# Designing a minibinder for an NHL repeat-containing protein

The target is an NHL repeat-containing protein from unclassified Rotaria, possibly a single domain of it.

Target sequence: MLFVDKNRSIYISNTANATIIKIDYRTKNVSIIAGGSSGEDLNQLSWPEGVFVDEFGTVYVADTRNHQIMQWTRGTTYGNVIAGEKGAGSASNQLYYPSDLSFDFEGNLYVIDNGNHRIQKFTINKDLC

Starting binder: GKEEKKERAKYYLRKALKTLEKKLKRPEKQKKAVVEAMAEGNDEEAEKKLEILSIQIEMLREKIPEAKEFLAKLD

This is the structural model for those sequences.
């Protein structure tokens, strides 16, 4: 998967290597900005697919095989789970192989909950920005 | 220097675009099958599935033009 930010930089989910990489438009540098190894820990991802980057440079990832959405604030070495708690499932707070995500202009998170054949909406509190 | 950075960026970007094109094949095939089934009879499940597939395809496709433009500027 890929995402293009407002500065035309490109973010790519390197699914097999469990990383999100950034290609900086200006410098052409390729760097790892999220993940690093496959696993369930907060500094890891498992088969990451969809990626979205907000205006602050925060990276959101469909951590597909961990059945969750991860948030990676700029400059951090670990992320936070923001959707898909308590493991795989079809309950309103669960996900099953989420494949992609996006935000609307009100800041609501939409997830392609692919394994459940639905689109889920989450209200995310961003007051801490 | 800068030539090596460009070549590394090209490598990852070309690979990502190929992966996107492959990822589009299955949902596009599924959407075609749903549309064909709806021609014989329609139900709420088929309409919901079609909507989800259409959104998935649009989310994948919308990123391709800008990524290709960036790749062209690296050449």
């Amino acid at each position: 998967m890929l995402f293009v930010d407002k500065n035309r930089s490109i973010y790519i989910s390197n699914t097999a290597n469990a990383t999100i990489i950034k290609i900086d438009y200006r410098t052409k540098n390729v760097s790892i900005i999220a993940g690093g190894s496959s696993g369930e820990d907060l500094n890891q991802l498992s088969w990451p697919e969809g990626v979205f980057v907000d205006e602050f440079g925060t990276v959101y990832v469909a951590d597909t095989r961990n059945h969750q959405i991860m948030q990676w604030t700029r400059g951090t070495t670990y992320g936070n789970v923001i959707a898909g708690e308590k493991g795989a499932g079809s309950a309103s707070n669960q996900l099953y192989y989420p494949s992609d995500l996006s935000f609307d202009f009100e800041g609501n998170l939409y997830v392609i909950d692919n394994g459940n054949h639905r689109i889920q909406k989450f209200t995310i509190n961003k007051d801490l920005c | 220097g800068k030539e090596e950075k460009k070549e590394r960026a090209k490598y990852y970007l070309r690979k990502a675009l190929k992966t996107l094109e492959k990822k589009l094949k299955r949902p596009e095939k599924q959407k075609k099958a749903v549309v064909e089934a709806m021609a014989e009879g329609n139900d709420e499940e088929a309409e919901k599935k079609l909507e989800i597939l259409s959104i998935q395809i649009e989310m994948l496709r919308e990123k391709i033009p800008e990524a290709k433009e960036f790749l062209a500027k690296l050449d």

Every structure and every effect on binding described here is a computational prediction, not a measurement.

## L17M, E66Y and F70L

How do these substitutions compare with the starting binder, our reference?

Result: Predicted affinity decreases sharply. Binder F70 lies against target I10, I23, Y25 and K28, whereas leucine reaches only I10. Y66 keeps the contact with target V4, and position 17 is marginal, so lost aromatic packing is the likeliest cause.

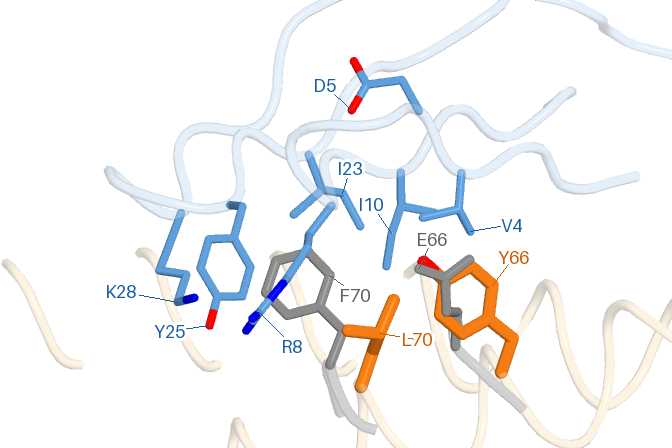
F70L and E66Y near target V4, I10, I23 and Y25, with old side chains gray, new ones orange and target residues blue. Only one of the repeated predictions is pictured each time, with dashes for its possible hydrogen bonds; the discussion ignores those that don't recur across predictions.

## K5D, M59A and L60Y

What follows from a charge reversal and two size changes?

Result: The design scores far below the reference. Alanine gives up M59's packing against target D100, L101 and I112, probably leaving a gap. D5 loses the hydrogen bond to target N29, while Y60 still meets target M1.

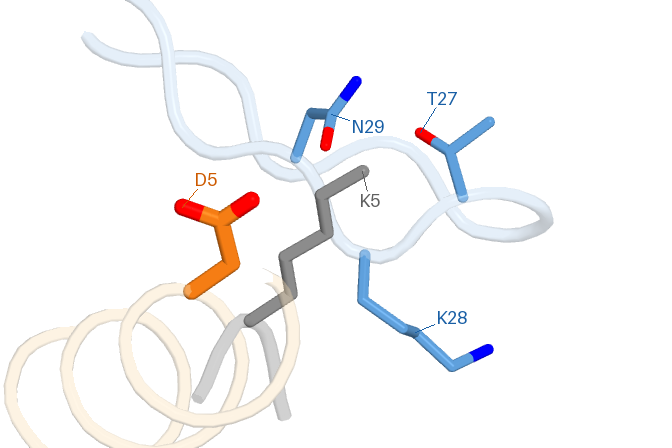
K5D beside target T27, K28 and N29.

## R8E, Q56A and F70Y

Does redistributing polar groups matter?

Result: Predicted binding is greatly reduced. A56 loses the hydrogen bond to target N114 and only grazes I112. Y70 trades contact with target K28 for a hydrogen bond to the D24 backbone, and E8 stays against target V30. Any of the three could contribute.

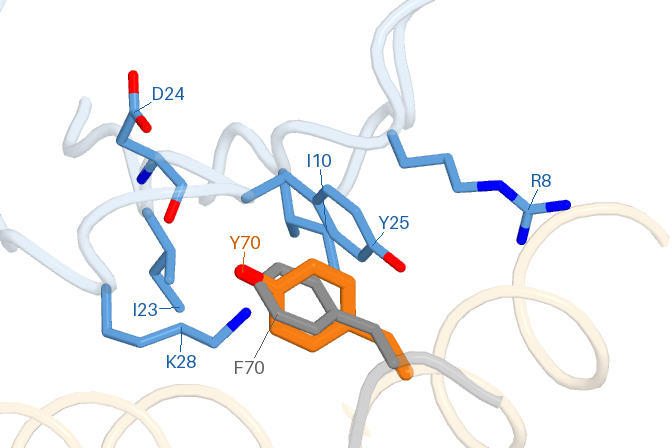
F70Y among target I10, I23, D24, Y25 and K28.

## K2Y, K48R and K73E

What happens when these three lysines are replaced?

Result: Predicted affinity increases, and this design becomes the reference. Binder K73 sits near the like-charged target R8. Glutamate turns that repulsion into a salt bridge and keeps the hydrogen bond to target Y25, a plausible source of the gain. Y2 also adds packing against target K28, while R48 finds no steady partner.

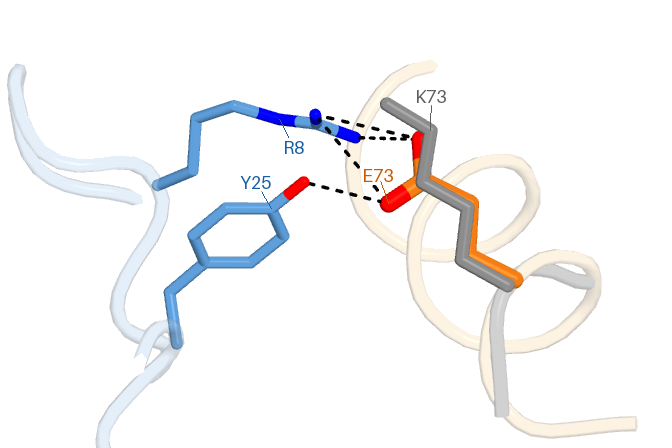
K73E beside target R8 and Y25.

## K6L, M59L and L74A

How do these aliphatic replacements fare?

Result: Predicted binding is essentially unchanged, and the reference stays. L59 still covers target D100 and I112, suggesting that leucine can stand in for methionine. L6 keeps contact with target K28, while A74 loses it.

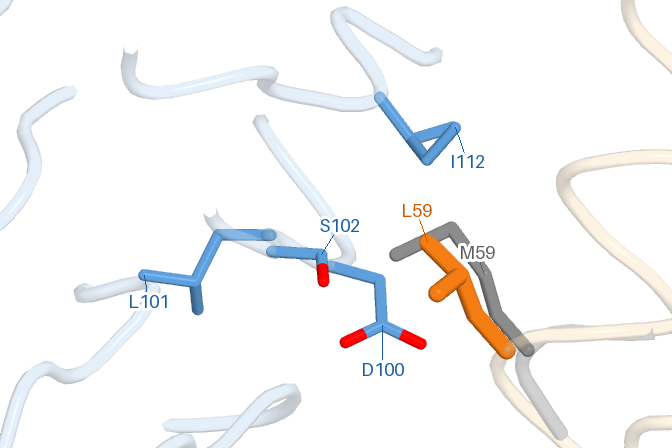
M59L against target D100, L101, S102 and I112.

## Y12V, L13Y and A67V

What if the tyrosine moves along and position 67 grows?

Result: The set is predicted to destabilize the complex severely. Binder Y12 covers target I21 and V30, but valine meets I23 instead. Y13 and V67 keep their partners, yet their bulk may displace binder F70, which leaves target I23 and K28.

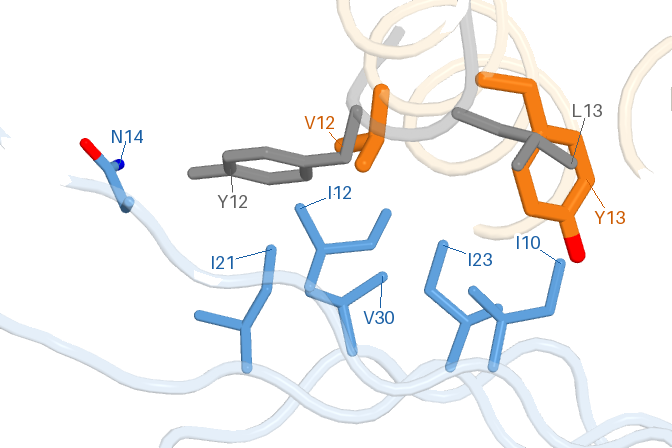
Y12V and L13Y near target I10, I21, I23 and V30.

## R8L, L13E and E69A

How does the binder respond to relocated charges?

Result: It scores far below the reference. It cannot be placed reliably, so its new contacts are unknown. Binder L13 rests on target I10 in the reference, and burying a carboxylate there would probably be costly.

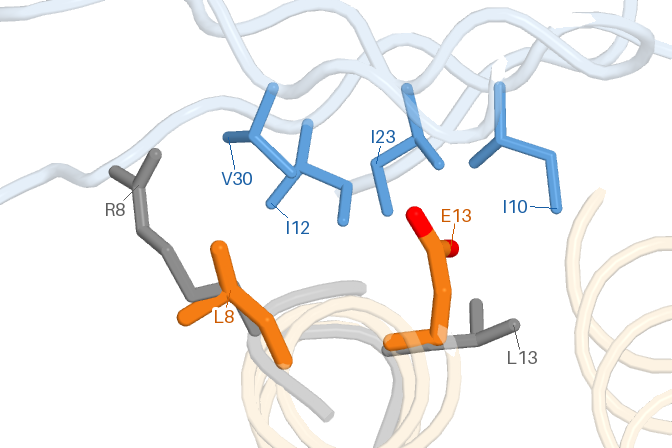
L13E and R8L, overlaid on the reference pose, near target I10, I12, I23 and V30.

## L13V, I55T and K63Q

What do two smaller side chains and a neutral amide do?

Result: Predicted binding is improved, and all three substitutions enter the reference. Q63 keeps packing against target L2 and F3 and adds a hydrogen bond to the V4 backbone, which may explain the gain, since amides pair well with exposed strand backbone. V13 and T55 retain target I10 and I119, respectively. Binder Q56 loses its hydrogen bond to target N114, which therefore seems dispensable.

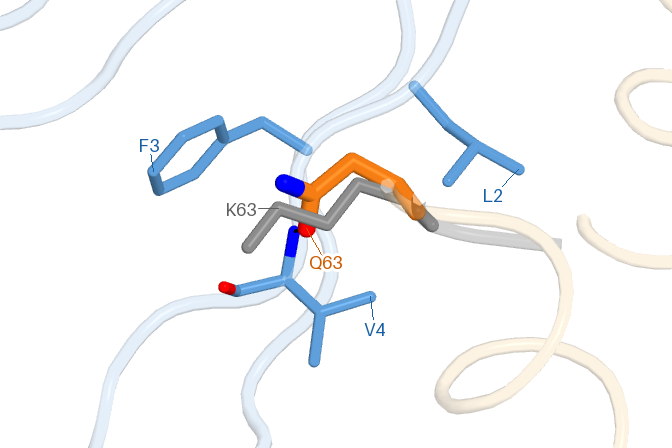
K63Q alongside target L2, F3 and V4.

## K5N, E40V and I52V

Does shortening these side chains make a difference?

Result: The design scores about level with the reference and is not kept. N5 hydrogen-bonds to the target's T27 backbone instead of N29. V52 touches target H117 and R118 as well as I119, and position 40 stays off the interface.

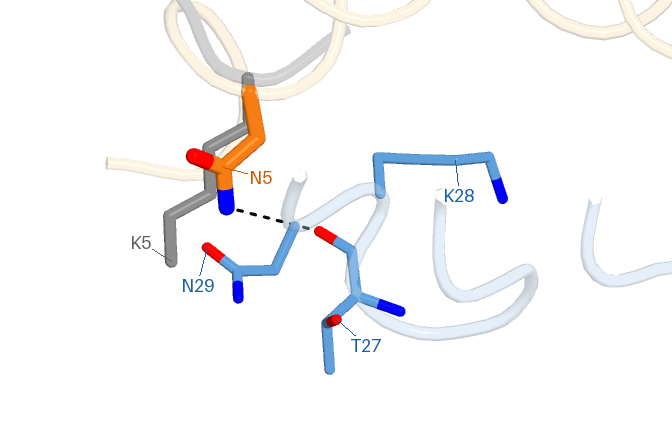
K5N beside target T27, K28 and N29.

## Y12F, Q56R and M59G

What comes of dropping a hydroxyl and introducing arginine and glycine?

Result: Predicted affinity decreases steeply. F12 keeps its partners, and R56 gains backbone hydrogen bonds and a salt bridge to target D100. However, G59 loses all of methionine's packing, and binder I52 and T55 leave target I119. As with M59A, an emptied site is a likely cause, and glycine may also weaken the helix.

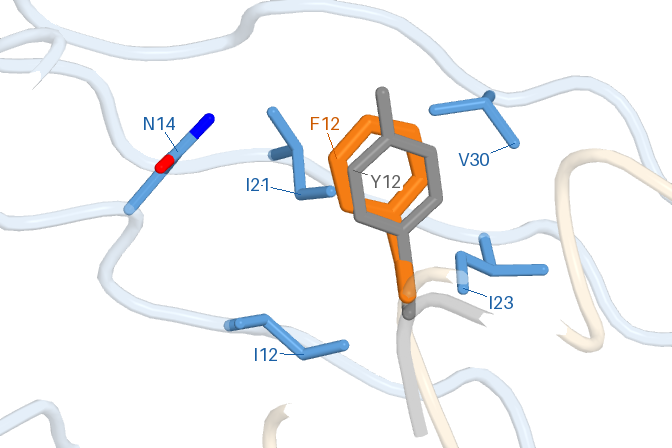
Y12F near target I21, I23 and V30.

## K5N, T55V and Q63R

How does arginine at 63 fare alongside asparagine and valine?

Result: The design scores below the reference. R63 gains a salt bridge to target D100 and a hydrogen bond to the L2 backbone, but gives up the bond to V4. V55 retains target I119 and K5N appears in an earlier neutral design, so suspicion falls on arginine.

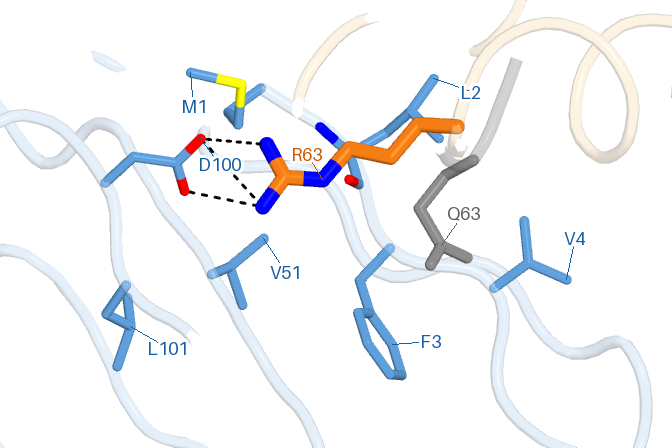
Q63R among target M1, L2, V4 and D100.

## Y12N, L20I and Q56F

What if one helix loses a ring and the other gains one?

Result: Predicted binding is strongly reduced. F56 spreads over target D100, L101, S102, Y110 and I112, but N12 loses target V30 and I20 loses target M1. These losses may outweigh the new packing, or the ring may disturb its neighbors.

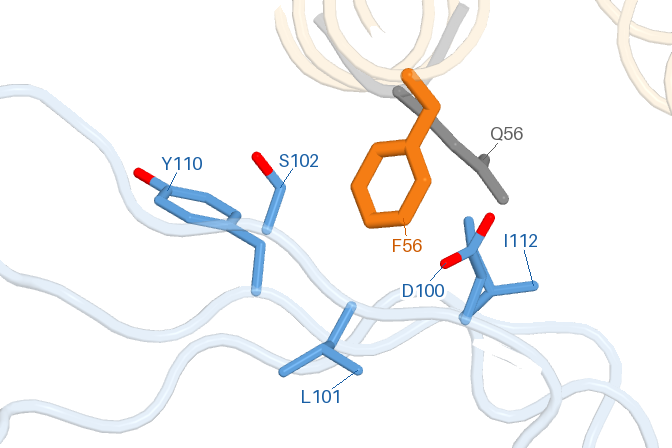
Q56F near target D100, Y110 and I112, with the old binder overlaid on the new pose.

## V13K, A16H and Q63L

What is the effect of switching polarity at these positions?

Result: The substitutions are predicted to destabilize the complex greatly. No dependable pose emerges. Judging from the reference, K13 would put a charge against target I10, H16 could crowd target L2 and I12, and leucine's side chain cannot hydrogen-bond to target V4.

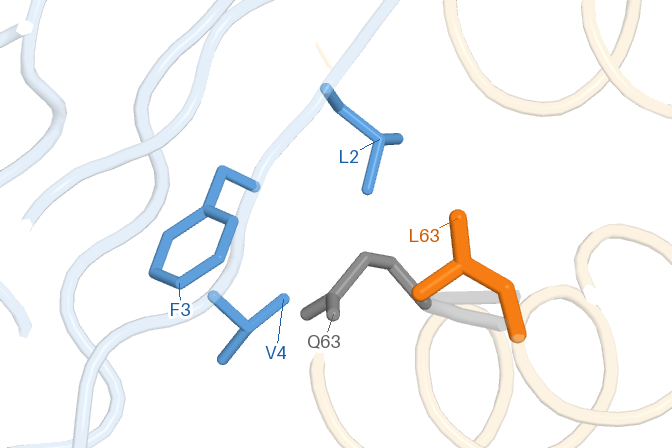
Q63L, overlaid on the reference pose, beside target L2, F3 and V4.

## Y2H, E66L and E73K

What happens when lysine returns to 73, joined by histidine and leucine?

Result: Predicted affinity decreases. K73 forfeits the salt bridge to target R8 and the hydrogen bond to Y25, and H2 loses target K28. L66 still meets target V4, so the cost probably comes from position 73, position 2 or both.

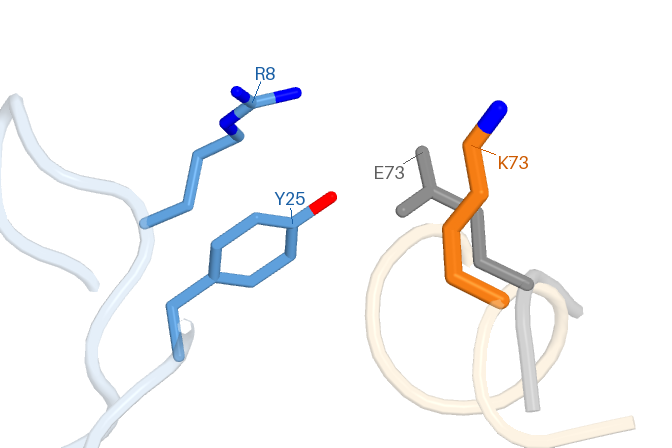
E73K beside target R8 and Y25.

## Y2L, Y12V and I52R

How does exchanging two tyrosines and adding an arginine play out?

Result: Predicted binding is reduced. Leucine at binder position 2 only brushes target T27 and K28, and V12 again abandons target I21 and V30 for I23. R52 adds contact with target H117 and R118, apparently too little to offset the missing rings.

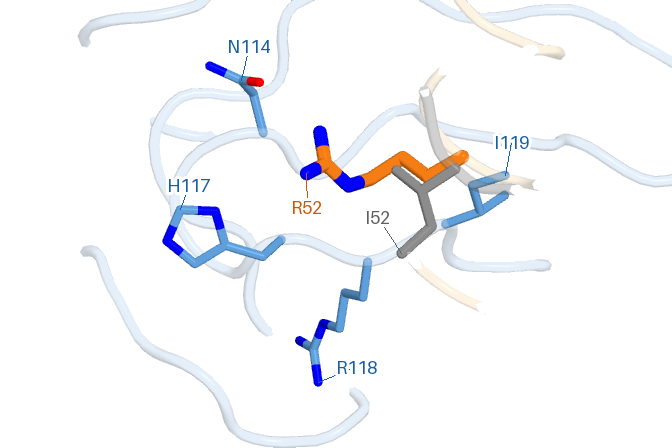
I52R near target H117, R118 and I119.

## K5R, K6H and L74Q

Do these substitutions near the binder's ends matter?

Result: Predicted affinity holds about steady, and the reference stands. R5 keeps lysine's contacts and adds a hydrogen bond to the target's T27 backbone. H6 settles against target K28 as Q74 leaves it. These positions appear tolerant.

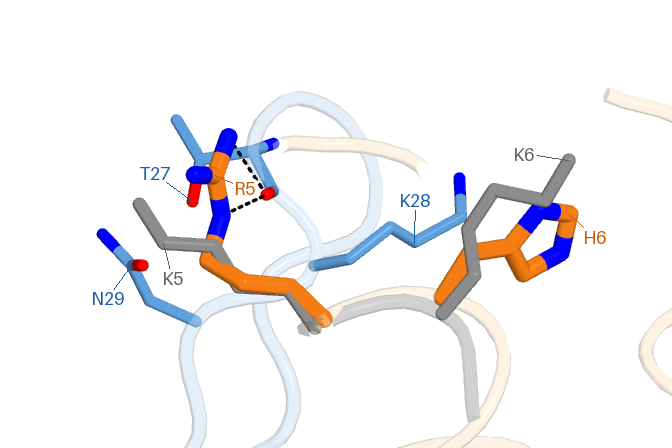
K5R and K6H beside target T27, K28 and N29.

## K23R, Q63S and E73N

What follows when polar residues replace other polar residues?

Result: The design scores far below the reference. R23 preserves the salt bridge to target E49 but leaves M1. S63 loses the hydrogen bond to target V4, and N73 scarcely reaches target R8 and Y25, suggesting that length and charge matter beyond polarity alone.

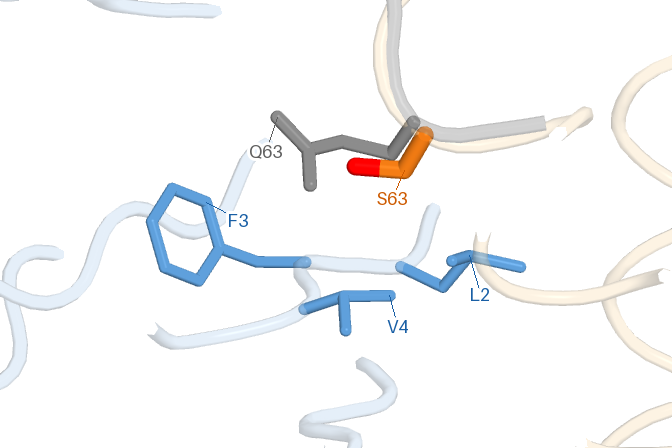
Q63S alongside target L2, F3 and V4.

## L20K, K23S and E73P

What do lysine, serine and proline do here?

Result: This combination is predicted to destabilize the complex. K20 loses target M1, while S23 and P73 give up the salt bridges to target E49 and R8, respectively. Proline may also distort the helix end, and the effects cannot be separated.

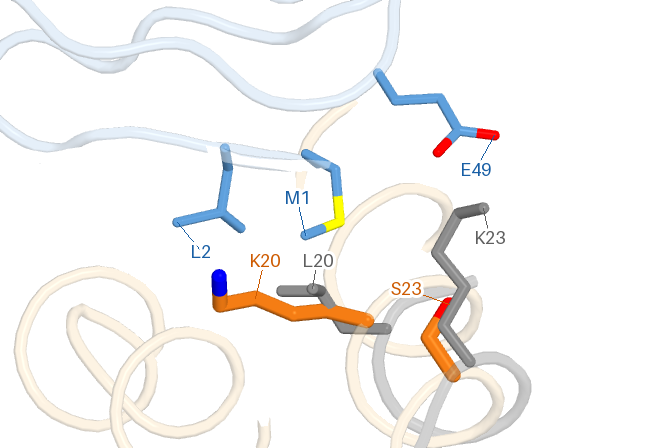
L20K and K23S near target M1, L2 and E49.

## The best design overall

The best design combines K2Y, K48R and K73E with L13V, I55T and K63Q. It scores above the starting binder, and its interface is predicted with confidence.

Final binder: GYEEKKERAKYYVRKALKTLEKKLKRPEKQKKAVVEAMAEGNDEEAERKLEILSTQIEMLREQIPEAKEFLAELD

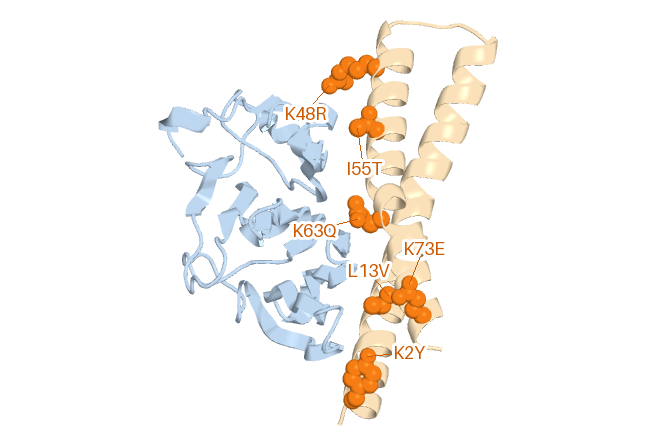
The final complex, with the target pale blue, the binder pale orange and substituted side chains as orange spheres.

## What this target wants from a binder

The predictions favor two helices covering the target's hydrophobic strand residues, although every substitution is tested with others, so individual roles remain inferences. On the first helix, they favor an aromatic ring at 12 over target I21 and V30, a modest aliphatic residue at 13 against target I10, and A16 and L20 around target L2. On the second, they favor methionine or leucine at 59 against target D100 and I112, and phenylalanine at 70 among target I10, I23 and Y25.

Around this core, the preferred partners are glutamine at 63 for the target's V4 backbone, glutamate at 73 for target R8 and Y25, lysine at 23 for target E49, and tyrosine at 2 for target K28. Binder positions 5, 6 and 74 allow more variety.

The predictions disfavor designs with tiny residues at 59, charges at 13, no ring at 12 or 70, or no negative charge at 73. Extra contacts elsewhere do not rescue them.